The starting design was a 67-residue minibinder that laid its first and third helices across a mostly loop-built surface of its target, a gamma-glutamylcyclotransferase family protein from Flavobacteriaceae. Nothing here was made or assayed; all structures and binding effects were computed.

Target sequence: MLMLDYLFVYGTLLKNFDSYMSKFLEKNAEFVSEGYFYGKLYEVSWYPGAVLSTNETEKVYGHIFKIKNEAKTFKILDDYEGIVETAEHPNEYTRVLIDAFLSNNTTIKSWVYVYNFKTTNLKRILSGNYLKQ

Starting binder: HESIEDFTVRMRAIAEEYHNIAKKLPSLEAQLAVIEALRQKLDKEVKTSSQQKVVDNLVMKVFDALQ

Co-folded model of the target and the binder:
Amino acid sequence: MLMLDYLFVYGTLLKNFDSYMSKFLEKNAEFVSEGYFYGKLYEVSWYPGAVLSTNETEKVYGHIFKIKNEAKTFKILDDYEGIVETAEHPNEYTRVLIDAFLSNNTTIKSWVYVYNFKTTNLKRILSGNYLKQ
Amino acid sequence: HESIEDFTVRMRAIAEEYHNIAKKLPSLEAQLAVIEALRQKLDKEVKTSSQQKVVDNLVMKVFDALQ
Repeated sequence: MLMLDYLFVYGTLLKNFDSYMSKFLEKNAEFVSEGYFYGKLYEVSWYPGAVLSTNETEKVYGHIFKIKNEAKTFKILDDYEGIVETAEHPNEYTRVLIDAFLSNNTTIKSWVYVYNFKTTNLKRILSGNYLKQ
Repeated sequence: HESIEDFTVRMRAIAEEYHNIAKKLPSLEAQLAVIEALRQKLDKEVKTSSQQKVVDNLVMKVFDALQ
């Protein structure tokens, strides 16, 4: 049975961001690699959001983690991202599978939280890297 | 009739203002007082359970950003 327990983080969960939830992630996951996926990064507020892109020149950079006890850990992460399982309305973020490109030029399937509202009024972070804005 | 997306954007703008105030404060006690004030302000805007969940999530994200 193939378990999909990789998570790509690009925002406030980044390894060196030093928040409560980034510390939670460090205790419940193992750092795998730096990497990117094809997407666009936006400044949503004091936290960022990414959307997927089919334009291969548009990249979002971040860290890939291998999640321990993935069912329990993802439930906590989904709650932090505001994903409500029974919602009759769209959530601000959704968790989707993407191809993550690792620093060693390999590709793995990874979960990522993508922004689900309109981006027309949000400032684009052109670098695609939240730490290097 | 306000959509949940428009409600979220409006509440987020308020929460951002409070986050900016709280992050400049020197103590956890002062920061928590600002977060409590934010909670009370946003709770007054809530009319539905879906809206309450939005407010709860925003308050939690402010708290997380200050830790």

The binder's helix 1 ran from the target's His89, Pro90 and Phe117 to its Trp46. Helix 3 also reached Trp46, along with the target's Met21, Tyr80 and Val84. Each mutant was built on the current lead, initially this design, and compared with it.

R12K, in helix 1, was strongly disfavored by the calculation. The binder's Arg12 had rested on the target's Val44, Ser45 and Tyr47, with a salt bridge to Glu92 and a hydrogen bond to Tyr115. Lysine kept the charge but gave no reliable pose, suggesting that arginine's broad, branched tip mattered.

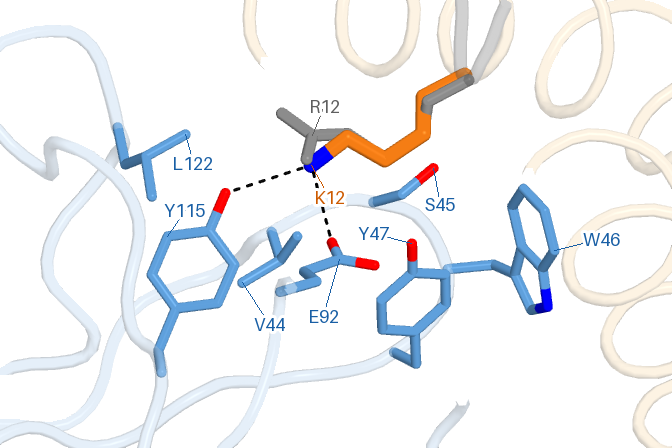
R12K beside the target's Tyr47, Glu92 and Tyr115, with the old side chain gray, the new one orange and target residues blue. Here and below, any dashes link polar atoms that lie close in one sampled model; the text counts only contacts that most of the models share.

Q67K, at the binder's tail, was predicted to be harmless but no help. Glutamine had grazed the target's Asp18 and Tyr20, and lysine only brushed Asp18, probably too loosely for the opposite charges to count.

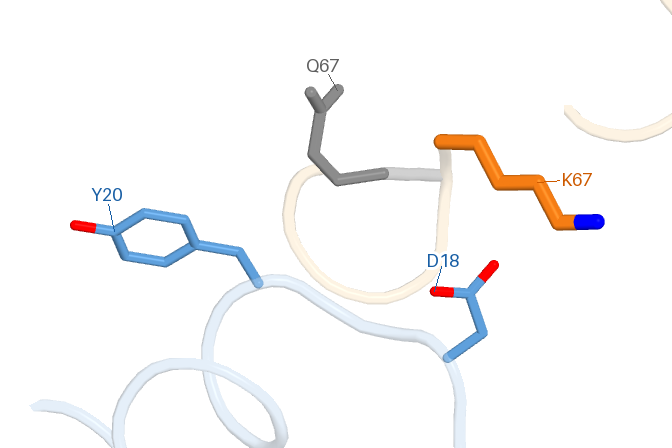
Q67K with the target's Asp18 and Tyr20.

E5D was expected to reduce affinity sharply. In helix 1, Glu5 had lain against the target's Phe117 and held Lys118 through a salt bridge and a backbone hydrogen bond. No dependable pose emerged with aspartate, which may be too short to serve either neighbor well.

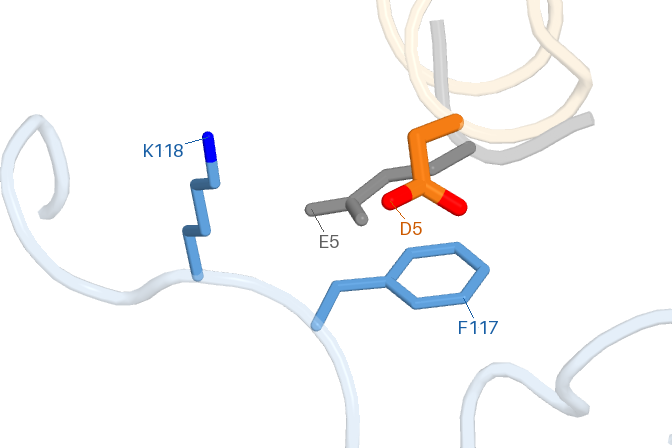
E5D with the target's Phe117 and Lys118.

E5V left the score essentially unchanged. Valine gave up the bonds to the target's Lys118 but nestled against Pro90 as well as Phe117. Nonpolar contact apparently could stand in for the salt bridge.

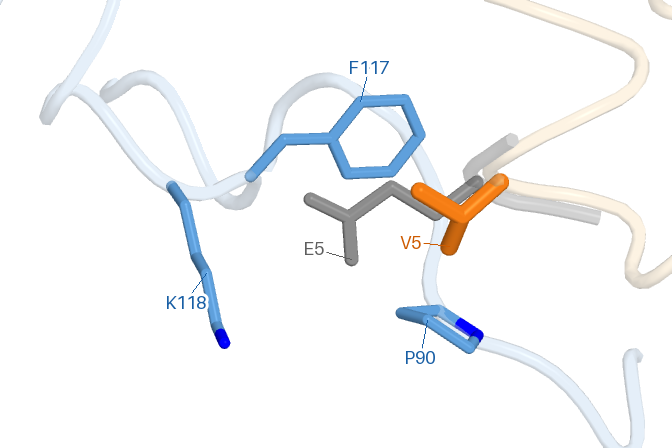
E5V with the target's Pro90, Phe117 and Lys118.

A15Y was inferior by the score. Both side chains touched the target's Trp46 from helix 1, and the binder's Glu16 even gained contact with Ser45. The contacts did not explain the loss, though the ring may have been too bulky.

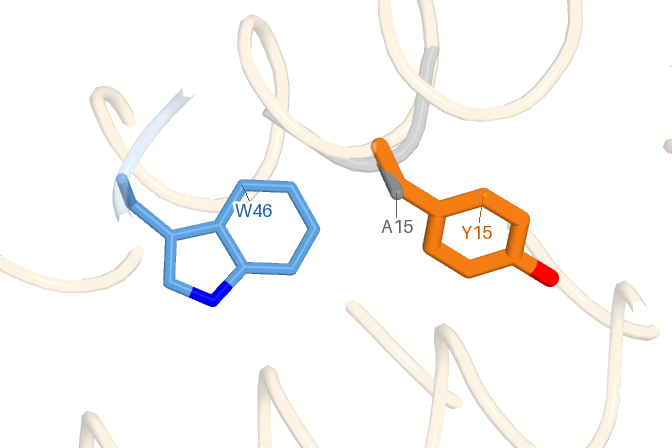
A15Y with the target's Trp46.

H19Y, one helical turn along, was favored by the calculation and became the current lead. Tyrosine leaned on the target's Trp46 as histidine had, and its larger ring plausibly covered the indole better.

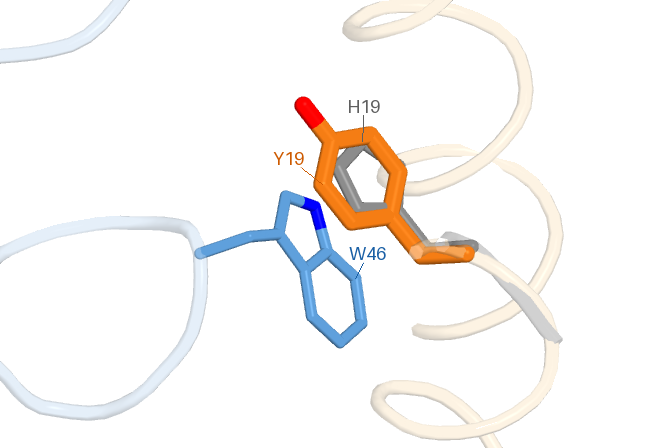
H19Y with the target's Trp46.

Q51R was expected to enhance affinity and was also kept. Gln51, in helix 3, had lacked a steady partner, whereas arginine lay along the target's Glu88 and formed a salt bridge, the likely source of the gain. The binder's Ile4 and Thr48 also engaged Glu88, while its Ser50 moved from the target's His89 to Thr86.

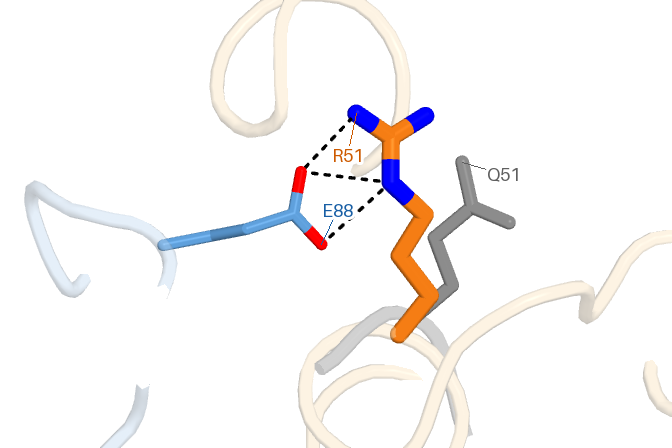
Q51R with the target's Glu88.

D64N made no real difference to the prediction and was set aside. At the end of helix 3, both residues hydrogen-bonded to the target's Ser19, Tyr80 and the backbone of Tyr20 and Met21, while resting on Met21 and Tyr80. The negative charge seemed dispensable.

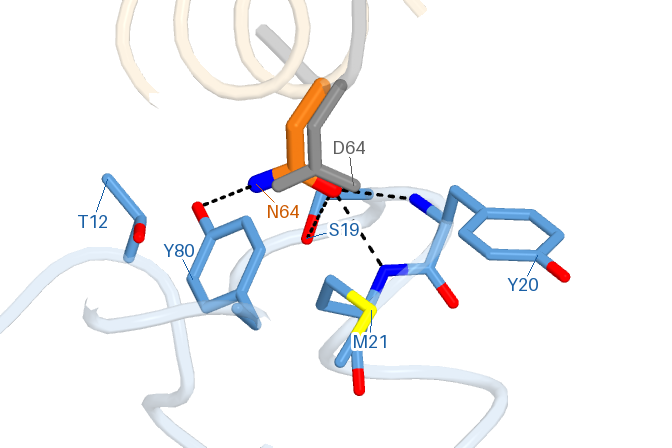
D64N with the target's Ser19, Tyr20, Met21 and Tyr80.

I4Y/L58F/D64I was superior by the score, and all three edits entered the current lead. The binder's Tyr4 added the target's Pro90 to the Glu88 and His89 that isoleucine had touched. Position 58 in helix 3 stayed marginal, skimming Tyr47 and Glu92 instead of Trp46 and Tyr47. Ile64 shed aspartate's hydrogen bonds but remained against Met21 and Tyr80, suitable neighbors for a nonpolar group.

Elsewhere, the binder's Val9 met the target's Phe117, its Lys53 bonded to the Glu85 backbone, and its Ala65 reached Trp46 as Lys61 left that ring. No single edit could be credited.

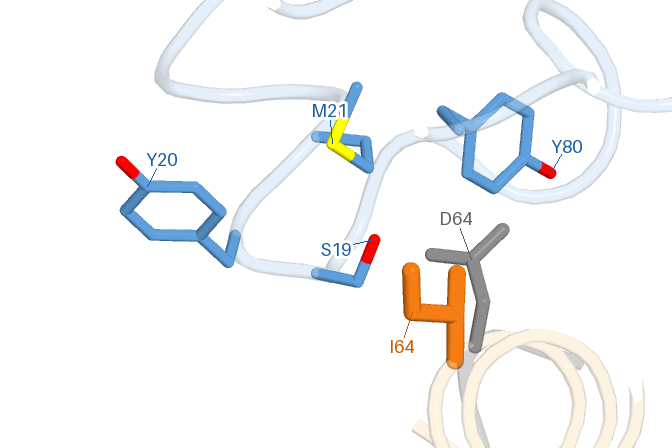
D64I with the target's Ser19, Met21 and Tyr80.

N57W, in helix 3, came out level in the calculation and was not adopted. Asparagine had hydrogen-bonded to the backbone of the target's Asp79 and Tyr80 and touched Gly82. Tryptophan lost the Asp79 bond but spread onto Glu81 and Glu92, perhaps an even trade.

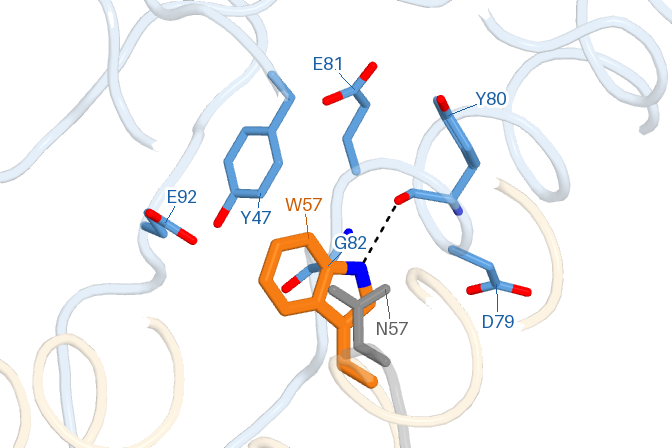
N57W with the target's Asp79, Tyr80, Glu81, Gly82 and Glu92.

E5Q/R12K/Y19Q was predicted to be very harmful. The binder adopted a different pose, in which none of the three positions held a steady contact, abandoning their places at the target's Phe117, Glu92 and Trp46. R12K had been damaging alone and might have sufficed here.

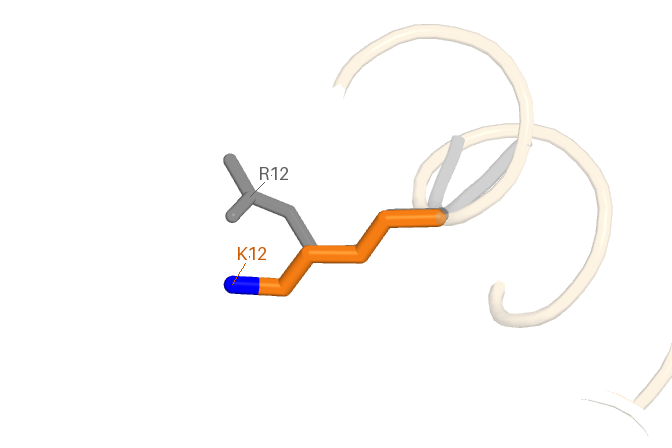
R12K, with the old binder laid onto the new pose and no target residue near enough to draw.

V9A proved far inferior by the score. Valine in helix 1 had touched the target's Phe117, and alanine no longer did so steadily. The binder's Tyr4 and Thr48 also lost Glu88, so this small hydrophobic contact may have helped seat the wider interface.

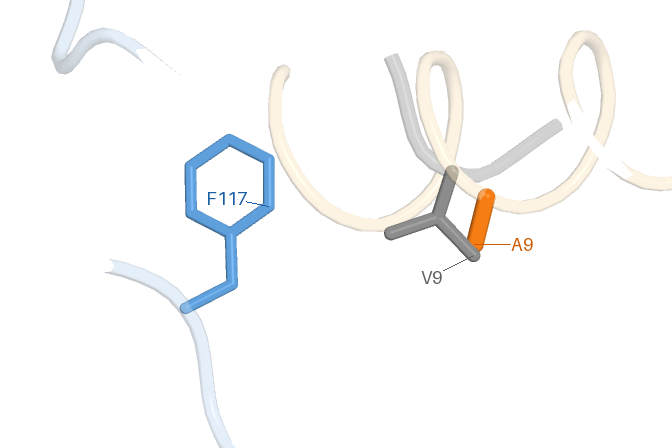
V9A with the target's Phe117.

The calculation heavily disfavored R12Q. Glutamine touched and hydrogen-bonded to the target's Ser45 but lost Val44, Tyr47, Glu92 and Tyr115. Taken with the lysine result, this implied that the site needed arginine's shape as well as its charge.

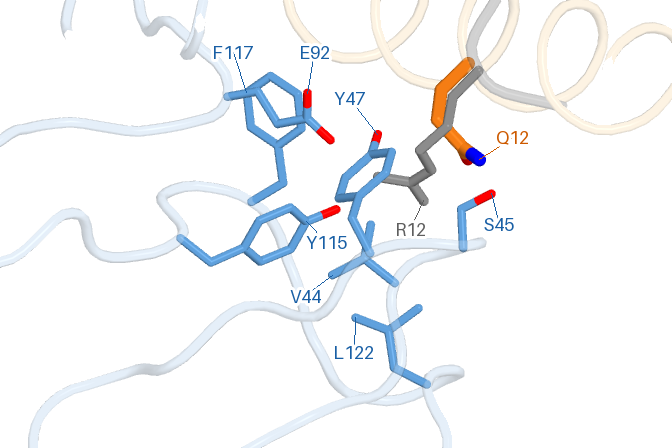
R12Q with the target's Val44, Ser45, Tyr47, Glu92 and Tyr115.

E5K was predicted to be harmful. Lysine still lay on the target's Phe117, but placed a positive charge near Lys118, where glutamate had formed a salt bridge. Since neutral valine had been tolerated, repulsion was a likelier cause than the missing bridge alone.

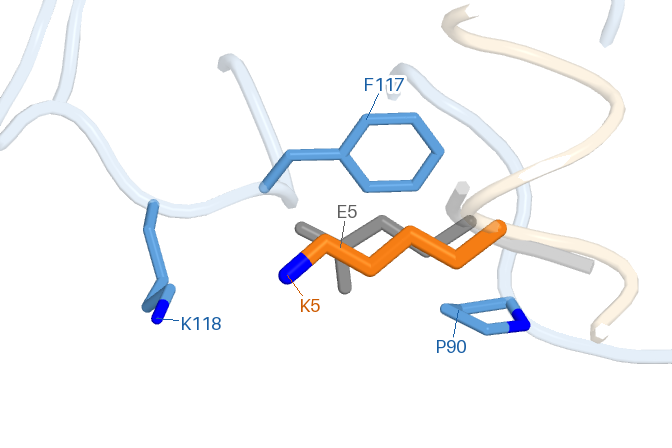
E5K with the target's Phe117 and Lys118.

E16K/S50Y/K61R was expected to reduce affinity. The binder's Lys16 kept the target's Trp46 but lost glutamate's hydrogen bond to Ser45. Tyr50 covered Thr86 and Ala87, giving up serine's contact with Glu88 and its bond to the Ala87 backbone. In helix 3, Arg61 swapped lysine's salt bridge with Glu81 for one with Glu92 and leaned on Tyr47. The lost hydrogen bonds may have mattered, but the edits could not be separated.

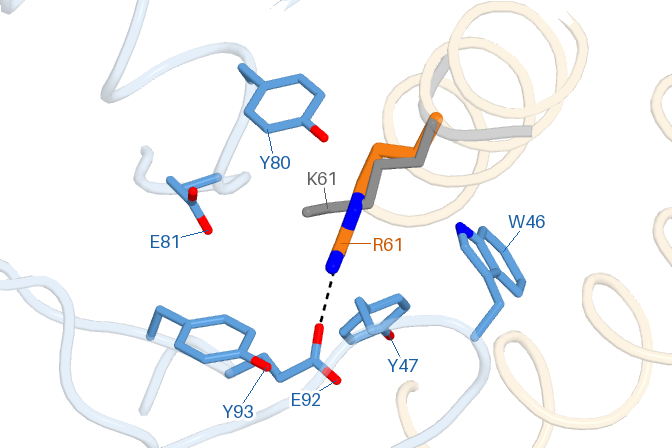
K61R with the target's Tyr47, Glu81 and Glu92.

A15E/K61A/I64L was strongly disfavored, and the model could not place it with confidence. The edits put a charge where alanine had met the target's Trp46, removed the lysine paired with Glu81, and reshaped the side chain facing Met21 and Tyr80. Any of these could have contributed.

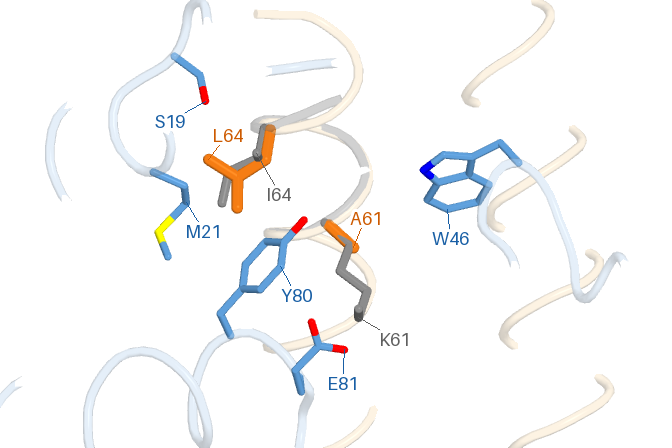
K61A and I64L laid onto the earlier pose, with the target's Met21, Tyr80 and Glu81.

For Y4M/E5M/K61V, the expected loss of affinity was large, and again no trustworthy pose appeared. It removed the ring on the target's Glu88, His89 and Pro90, along with the charged partners of Lys118 and Glu81. Losing several supports together may have been too much.

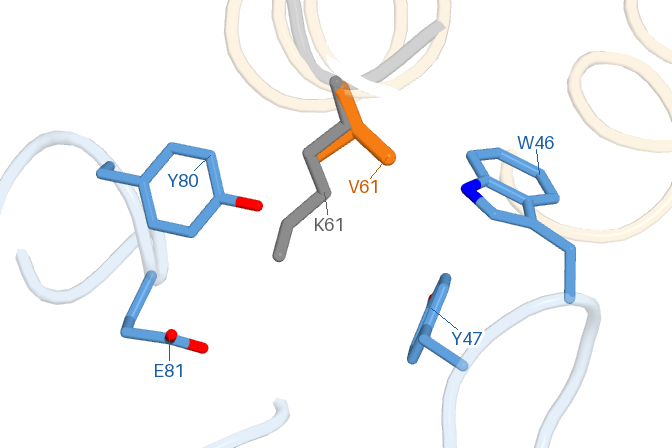
K61V laid onto the earlier pose, with the target's Trp46, Tyr80 and Glu81.

E5D/V62F/Q67E was much inferior by the score. The binder's Asp5 touched the target's Phe117 but lost Lys118. Phe62 in helix 3 met Trp46 as valine had, and the tail merely grazed Tyr20 instead of Ser19. The binder's Tyr4 also slipped off Glu88 and Pro90. E5D was the leading suspect, given its earlier result alone.

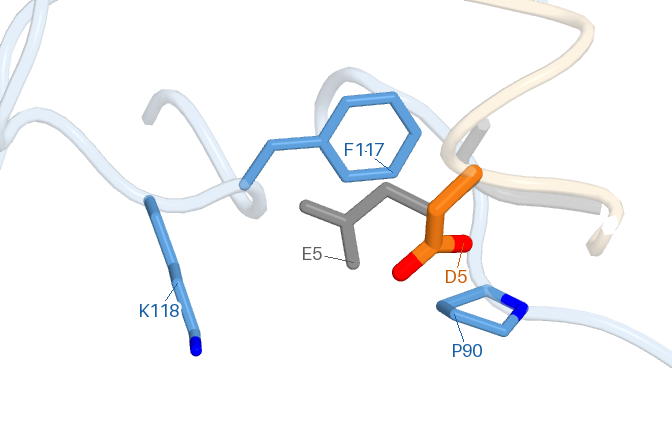
E5D with the target's Pro90, Phe117 and Lys118.

The best design overall carried I4Y/H19Y/Q51R/L58F/D64I. It was far superior to the start by the score, with a confidently predicted interface.

Final binder: HESYEDFTVRMRAIAEEYYNIAKKLPSLEAQLAVIEALRQKLDKEVKTSSRQKVVDNFVMKVFIALQ

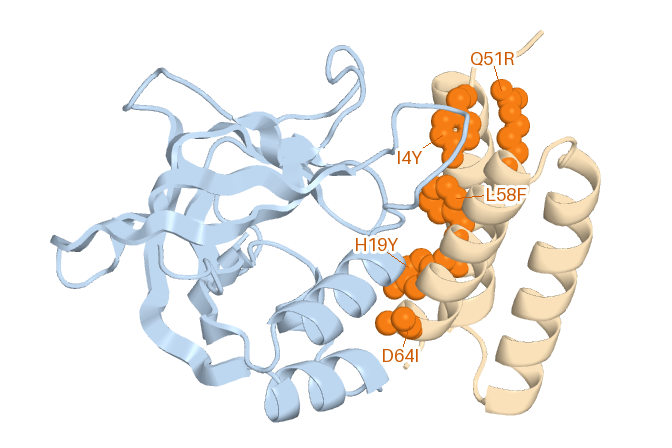
The final complex, with the target pale blue, the binder pale orange and the side chains changed from the start as orange spheres.

For this target, the predictions favored above all arginine at binder position 12, reaching the target's Glu92 and Tyr115, and valine at 9, against Phe117. Position 5 accepted glutamate paired with the target's Lys118, or valine on Pro90 and Phe117. The target's Trp46 was best served by small alanine at binder position 15 and tyrosine at 19, and its Glu88 by arginine at 51.

Tyr4, Phe58 and Ile64 in the binder were favored only as a set. Its Glu16, Ser50 and Lys61 seemed worth keeping as polar partners, though none was changed alone, while positions 57 and 67 tolerated the substitutions tried. The predictions argued against lysine or glutamine at 12, alanine at 9, aspartate or lysine at 5, and a bulky ring at 15.